User: What surface of the target does this minibinder cover? The target is a non-specific lipid-transfer protein from Coffea.

Target sequence: MAKSSKLIKQTTLVVFMVMLVMGFWPGGQAQISCDTVSSNLYPCLSFVVNGGTLDPACCGGFKALVTLAKTNVDRQSICYCLKSLLSNAPNDDEIKNAGSIPGLCGVNLPYTISRDIDCSK

Starting binder sequence: PNEEDIKELRELTRIQIILERILIKLIRSGAPPEQISFVLKLYIMVQEEIIEVLERIEEEIEQQ

A model of the two together, with the target as the first chain:
Amino acid sequence: MAKSSKLIKQTTLVVFMVMLVMGFWPGGQAQISCDTVSSNLYPCLSFVVNGGTLDPACCGGFKALVTLAKTNVDRQSICYCLKSLLSNAPNDDEIKNAGSIPGLCGVNLPYTISRDIDCSK
Amino acid sequence: PNEEDIKELRELTRIQIILERILIKLIRSGAPPEQISFVLKLYIMVQEEIIEVLERIEEEIEQQ
């Protein structure tokens, strides 16, 4: 069952192949995207907002991102994504809870989790 | 309805409200599209879980 014409399929494949050759695919770079950060750290949101028990999946996601972050550029990319949330958090309680996660998960970050994250490190 | 589902719904709703407030701040400040997309992705993931919880609650009510 074909829901699209052959012409649309051919045009889509050509555009897709050009993008792959030129390396414009966001996930194809040596950088970590904010989409990857959100997928790995989504389990952390309940603890940040509601407190309580830290979901082990949160720690797993954090450790996966630390392992994926091979360069300082990778670590800065993660930091940049987190800064959008932390700088705009409505309450300091979210910042306090988020700041406790690295220690609870046994991971080290090159920056302190705060409203004014320094992503230059 | 299951008390655990109600608690989960309450917790998810709190997260959704906070993400909405952050999104509004980012849009008003003219934040880069990457930052808006990041928060929007989290918001969509929360909304998908809320829908799943609501479907479970509806199913539980129908079985009564």

Advisor: It covers a mostly helical surface, spanning target residues C34 to N50 and Y80 to P90. The first helix of the 64-residue binder lays I15, I18 and I22 across target L45, V49, L85 and P90. The second sets F38 and L42 against target S38, L85 and their neighbours, and gathers M45, V46 and E49 around target Y42. Every structure and binding outcome here is computed rather than measured.

User: Does changing the binder's I to V at position 18 improve, impair or maintain binding?

Advisor: It likely improves binding, so this mutant becomes the incumbent, the best design so far and the base for further substitutions. Both residues rest against target V49 and P90 from the first helix. Valine keeps the branched hydrophobic shape with one carbon fewer and may fit more comfortably, though the unchanged contacts don't explain the gain.

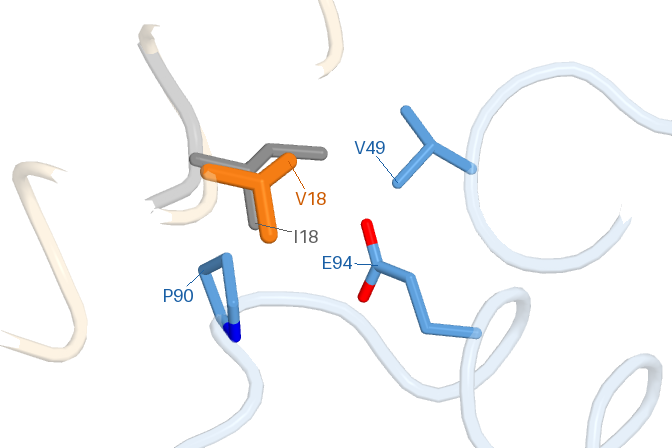
I to V at position 18, with the old side chain gray, the new one orange, and target V49, P90 and E94 blue. Each close-up shows one of several predicted models, with close polar atoms joined by dashes; the text goes by what most predictions agree on, which may be fewer bonds.

User: Summarise the binding consequence of I to L at position 22.

Advisor: Predicted binding is reduced, and the incumbent stays. In the first helix, I22 touches target L85, N88 and A89, whereas leucine loses A89. The side chains are equal in size, so the position of the branch probably matters.

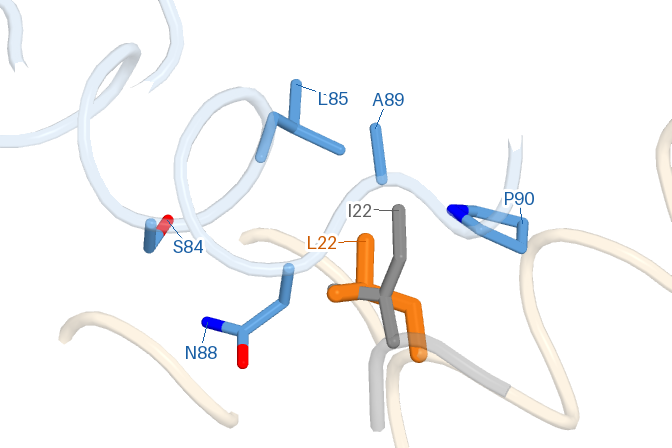
I to L at position 22, beside target L85, N88 and A89.

User: Is a mutant with F to N at position 38 and L to H at position 42 worth synthesizing for tighter binding?

Advisor: No, it is predicted to bind far worse and is dropped. In the incumbent, F38 lies against target C34, V37, S38, C81 and L85, while L42 meets target S38, Y42, L45 and L85. The mutant cannot be placed reliably on the target. Polar side chains presumably suit this largely hydrophobic patch poorly, but neither substitution can be blamed alone.

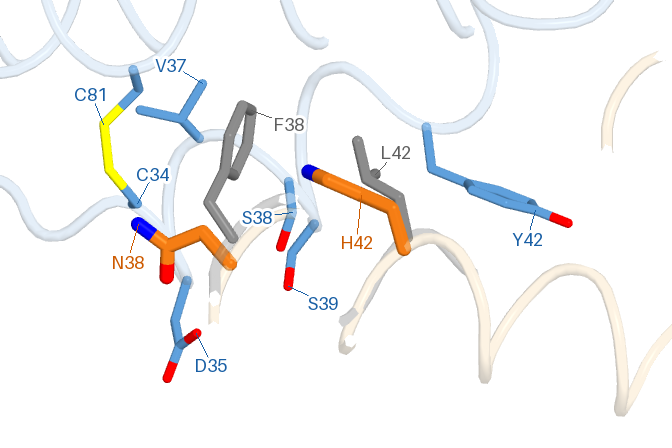
F to N at position 38 and L to H at position 42, overlaid on the earlier pose near target C34, S38, Y42 and C81.

User: Does F to Y at position 38 disrupt association with the target?

Advisor: No, predicted association is about the same, and F38 stays. Tyrosine keeps target C34, S38, C81 and L85 but loses V37. Binder Q35 also stops packing against target S84, and binder L42 leaves target L45. Retaining the aromatic ring may be enough to make these losses tolerable.

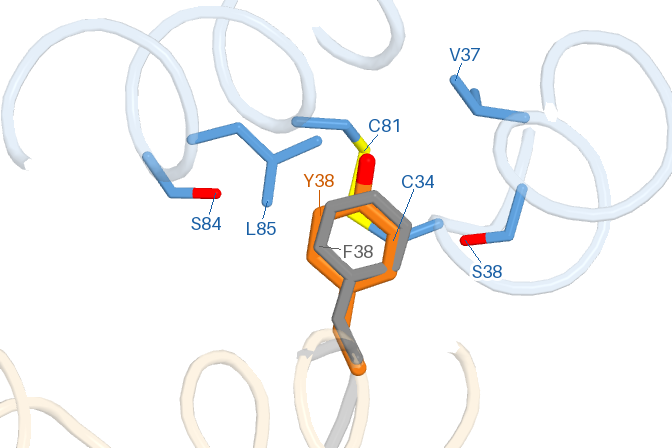
F to Y at position 38 near target C34, S38, C81 and L85, with the old binder overlaid on the new pose.

User: Would L to T at position 26 be preferred over the incumbent?

Advisor: Yes, it is predicted to bind better and is carried forward. This first-helix position still touches target S84, and threonine adds a hydrogen bond to target N88. Elsewhere, binder I22 reaches target P90, and binder Q35 meets target Y80 and hydrogen-bonds to its backbone. A small hydroxyl-bearing side chain plausibly suits the neighbouring serine and asparagine better than leucine does.

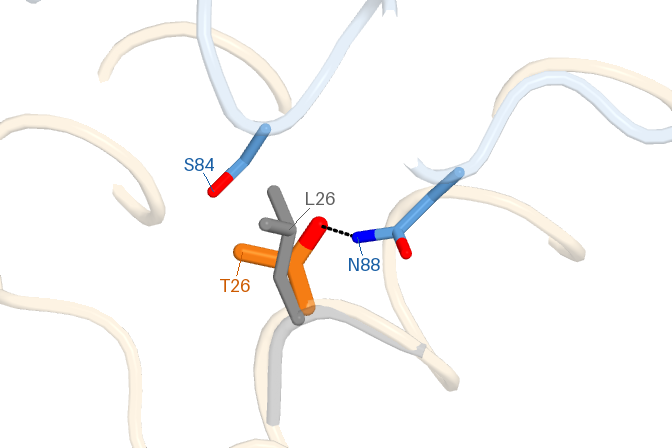
L to T at position 26 beside target S84 and N88, with the old binder overlaid on the new pose.

User: What's the verdict on I to F at position 36?

Advisor: Unfavourable, with much weaker predicted binding, so I36 stays. That second-helix isoleucine has no lasting target contact, while phenylalanine reaches target W25. However, binder T26 loses target S84, and binder Q35 loses its hydrogen bonds to target S84 and the Y80 backbone. The bulky ring may gain its contact by unsettling that polar region.

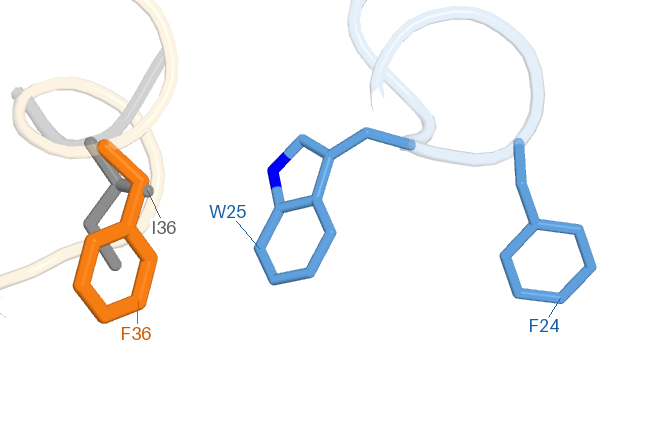
I to F at position 36, near target F24 and W25.

User: With T26 now present, estimate how I to L at position 22 affects binding.

Advisor: It likely impairs binding again, and I22 is retained. Leucine holds target L85 and N88 but gives up A89 and P90, and the binder shifts. Binder T26 loses both target S84 and its hydrogen bond to N88, while binder Q35 switches its backbone partner from target Y80 to S84. Seeing this outcome in both backgrounds suggests that isoleucine's shape fits the site better.

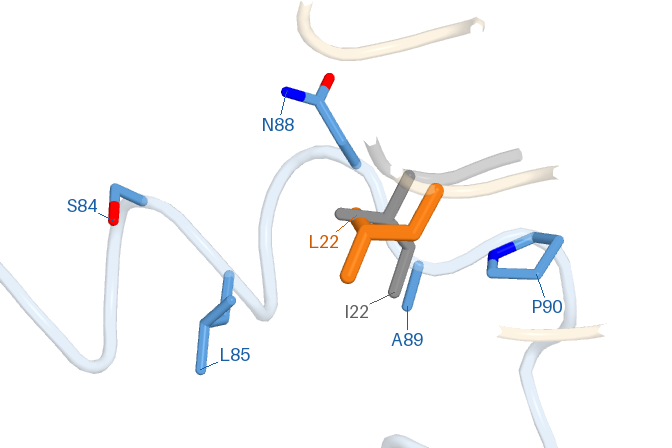
I to L at position 22, beside target S84, L85, N88, A89 and P90.

User: What is the binding consequence of V to A at position 18?

Advisor: Binding is expected to fall, so V18 stays. In the incumbent, valine touches target V49, P90 and E94. Alanine reaches only V49, and binder R21 also loses target P90. Smaller is therefore not always better: valine seems to lie between too much bulk and too little reach.

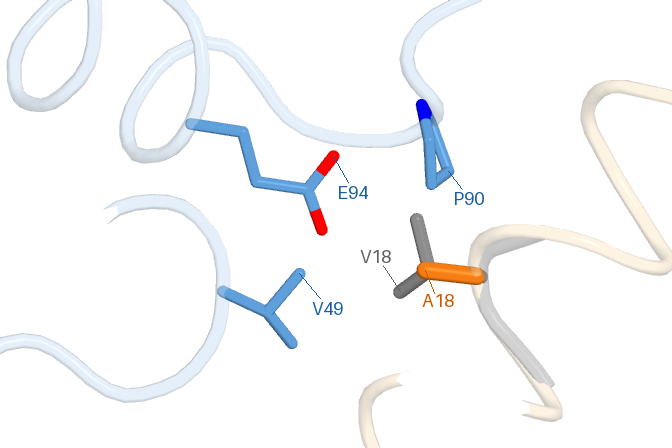
V to A at position 18, near target V49, P90 and E94.

User: If I want tighter binding, is I to A at position 51 worth making?

Advisor: Probably not; predicted binding looks unchanged, and the incumbent stands. Neither residue at this second-helix position makes steady contact with the target, so trimming the side chain appears to take nothing from the interface.

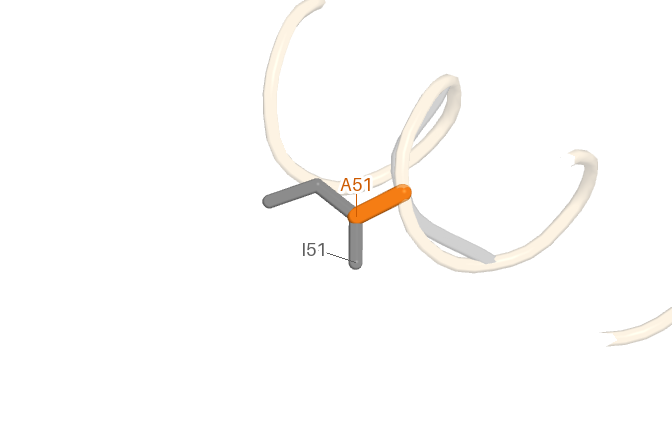
I to A at position 51, with the old binder overlaid on the new pose and no target residue close enough to draw.

User: Does L to M at position 19 disrupt association?

Advisor: No, modelled association is essentially unaffected, and L19 stays. From the first helix, leucine only grazes target L45 and L85, while the longer, more flexible methionine settles against both. Either hydrophobic residue seems acceptable, and the fuller contact brings no clear advantage.

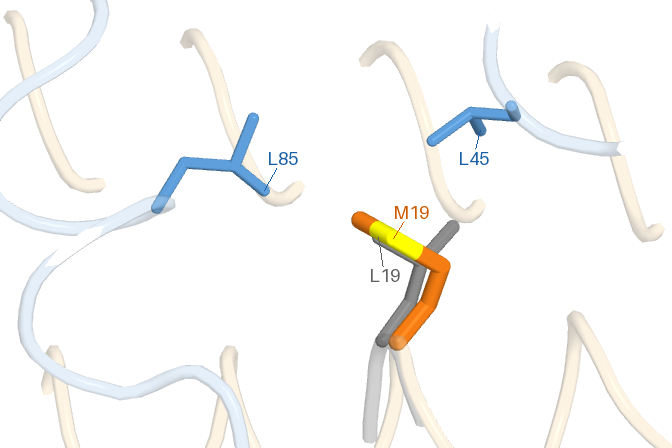
L to M at position 19, beside target L45 and L85.

User: Would a mutant with V to K at position 18 and F to I at position 38 be preferred?

Advisor: No, the incumbent is predicted to bind far better. Lysine keeps valine's partners and adds a salt bridge to target E94. Isoleucine makes a backbone hydrogen bond to target S38, but loses the ring's packing against target V37, S38 and L82. Binder M45 gains target S39, while binder R21, T26 and Q35 lose links to target P90, S84 and the Y80 backbone, respectively. Lost packing may outweigh the new charge pair, though the substitutions' effects cannot be separated.

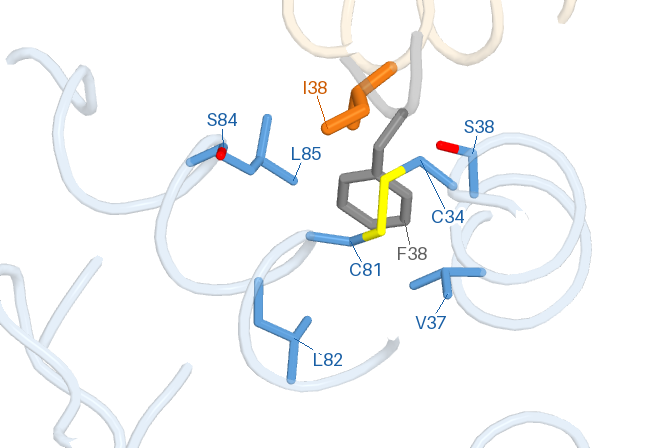
F to I at position 38, among target C34, V37, S38, C81, L82 and L85.

User: What's the verdict on K to R at position 41?

Advisor: Neutral. Computed binding is about the same, so K41 stays. In the incumbent, this second-helix lysine touches target S38, whereas arginine lies against target D35 and forms a salt bridge. Lysine makes that same bridge in the starting design, so arginine may offer little new.

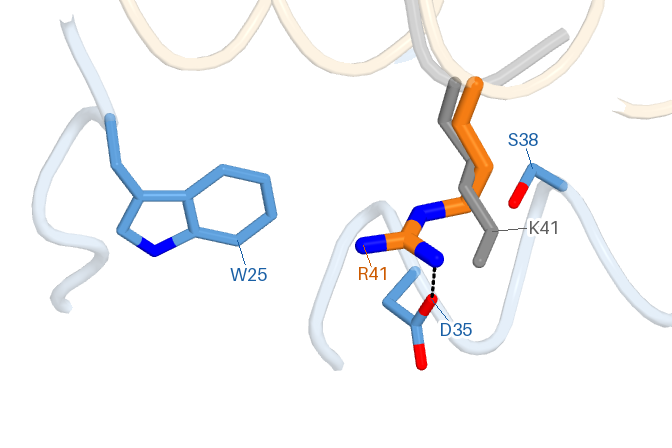
K to R at position 41, near target W25, D35 and S38.

User: Estimate the effect of R to E at position 21 together with Q to N at position 47.

Advisor: The pair likely maintains binding and is not adopted. Glutamate in the first helix touches target P90 just as arginine does, suggesting that this contact needs no particular charge. Position 47, in the second helix, has no stable target contact with either residue.

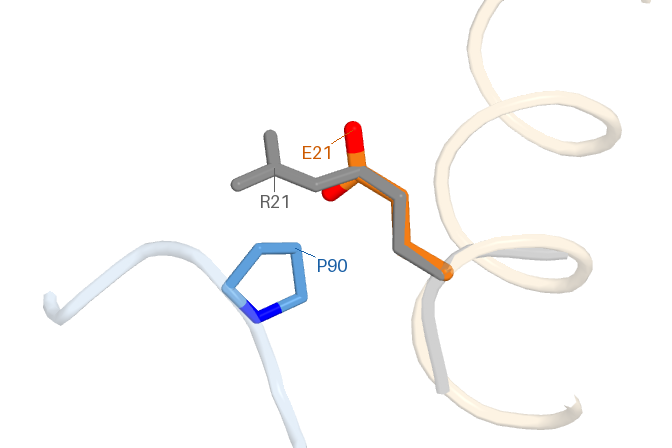
R to E at position 21, beside target P90.

User: Sum up what I to L at position 51 does to binding.

Advisor: Predicted binding is essentially unaltered, and I51 stays. Like isoleucine and alanine, leucine finds no lasting partner on the target, which fits a position outside the interface.

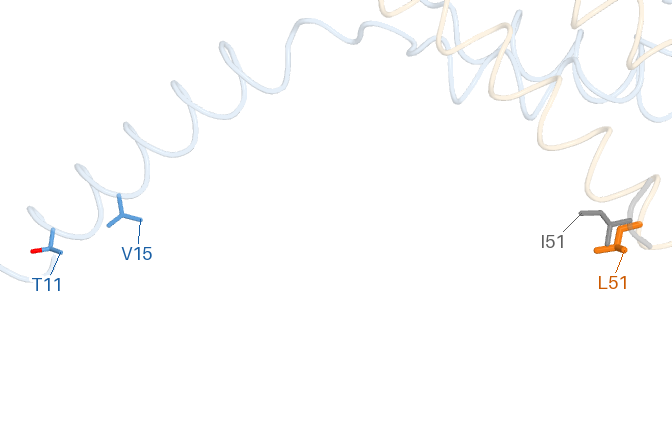
I to L at position 51, with target T11 and V15.

User: Is P to R at position 33 plus L to F at position 40 worth synthesizing?

Advisor: Probably not, since modelled binding looks unchanged; the incumbent remains. Neither second-helix position engages the target steadily before or after, so the added charge and ring apparently have nothing to grip.

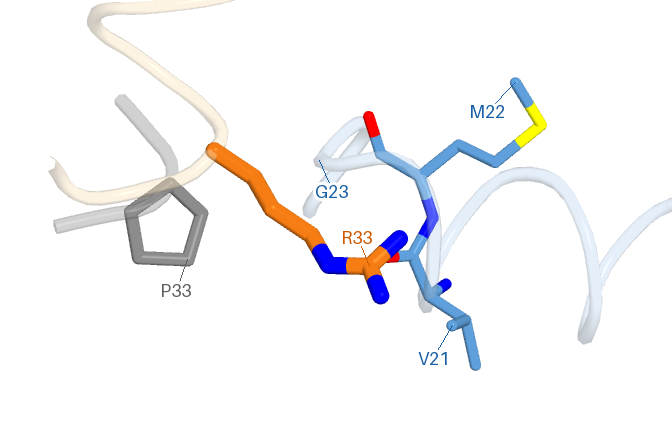
P to R at position 33, with target V21, M22 and G23.

User: Do E to L at position 34 and L to F at position 42 together disrupt association?

Advisor: Yes, predicted association is strongly disrupted, and neither is kept. In the second helix, binder E34 brushes target C34, and leucine loses that touch. Binder F42 retains target S38, Y42, L45 and L85, and binder M45 gains target S38. Yet binder V18, T26 and Q35 lose links to target E94, S84 and the Y80 backbone, respectively. The larger ring might disturb how the binder sits, but the substitution at 34 could also contribute.

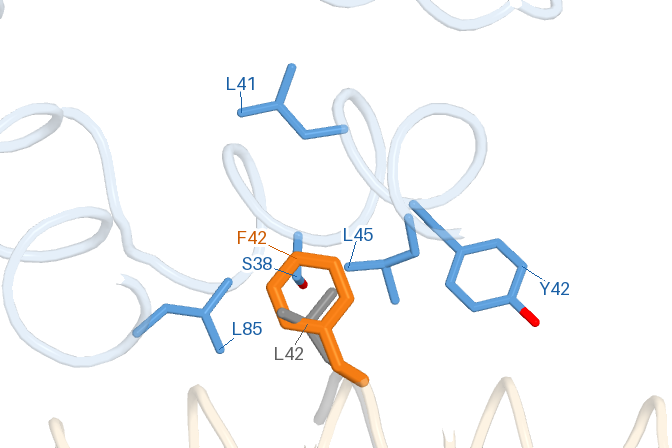
L to F at position 42, among target S38, Y42, L45 and L85.

User: Would V to N at position 46 with E to D at position 49 be preferred over the incumbent?

Advisor: Yes, this mutant is predicted to bind better and becomes the incumbent. Both second-helix positions face target Y42. Asparagine keeps valine's packing and backbone hydrogen bond and adds a side-chain hydrogen bond to that tyrosine. The shorter aspartate preserves glutamate's packing and hydrogen bond, and binder L19 now rests against target L45. Better polar pairing around the tyrosine is a plausible cause, with credit going to the pair.

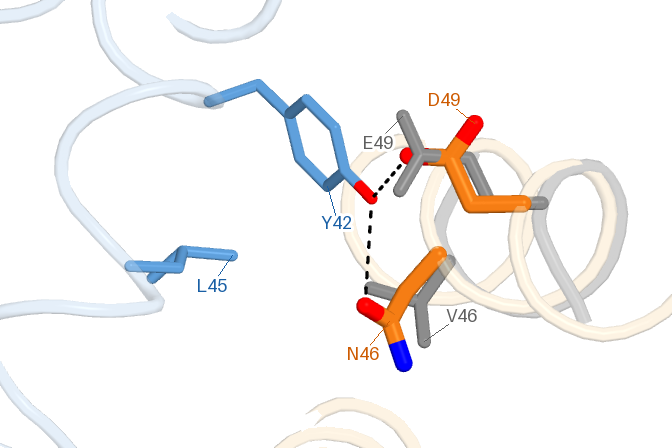
V to N at position 46 and E to D at position 49, near target Y42 and L45.

User: Which design is best overall, and what does this target want from a binder?

Advisor: The best design carries I to V at position 18, L to T at position 26, V to N at position 46 and E to D at position 49. It is predicted to bind far better than the start, with a confidently modelled interface.

Final sequence: PNEEDIKELRELTRIQIVLERILIKTIRSGAPPEQISFVLKLYIMNQEDIIEVLERIEEEIEQQ

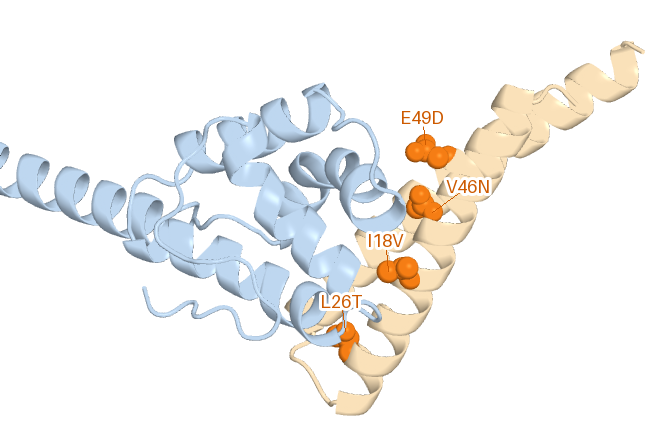
The final complex, with the target pale blue, the binder pale orange, and side chains that differ from the start as orange spheres.

The predictions favor a closely fitted hydrophobic centre. On the binder, that means valine at 18 against target V49 and P90, isoleucine at 22 against target L85 and N88 to P90, and an aromatic ring at 38 against target C34, C81 and L85. Leucine at 42 is worth retaining, although it changes only in paired substitutions.

Around that centre, they favor polar partners: binder T26 for target N88, binder Q35 for target Y80 and S84, a positive charge at 41 for target D35, and binder N46 with D49 for target Y42.

They argue against binder alanine at 18, leucine at 22, phenylalanine at 36, and the paired substitutions that replace F38 or L42. Substitutions that stay clear of the target make little difference, and a new contact is no assurance of tighter predicted binding when established ones are lost.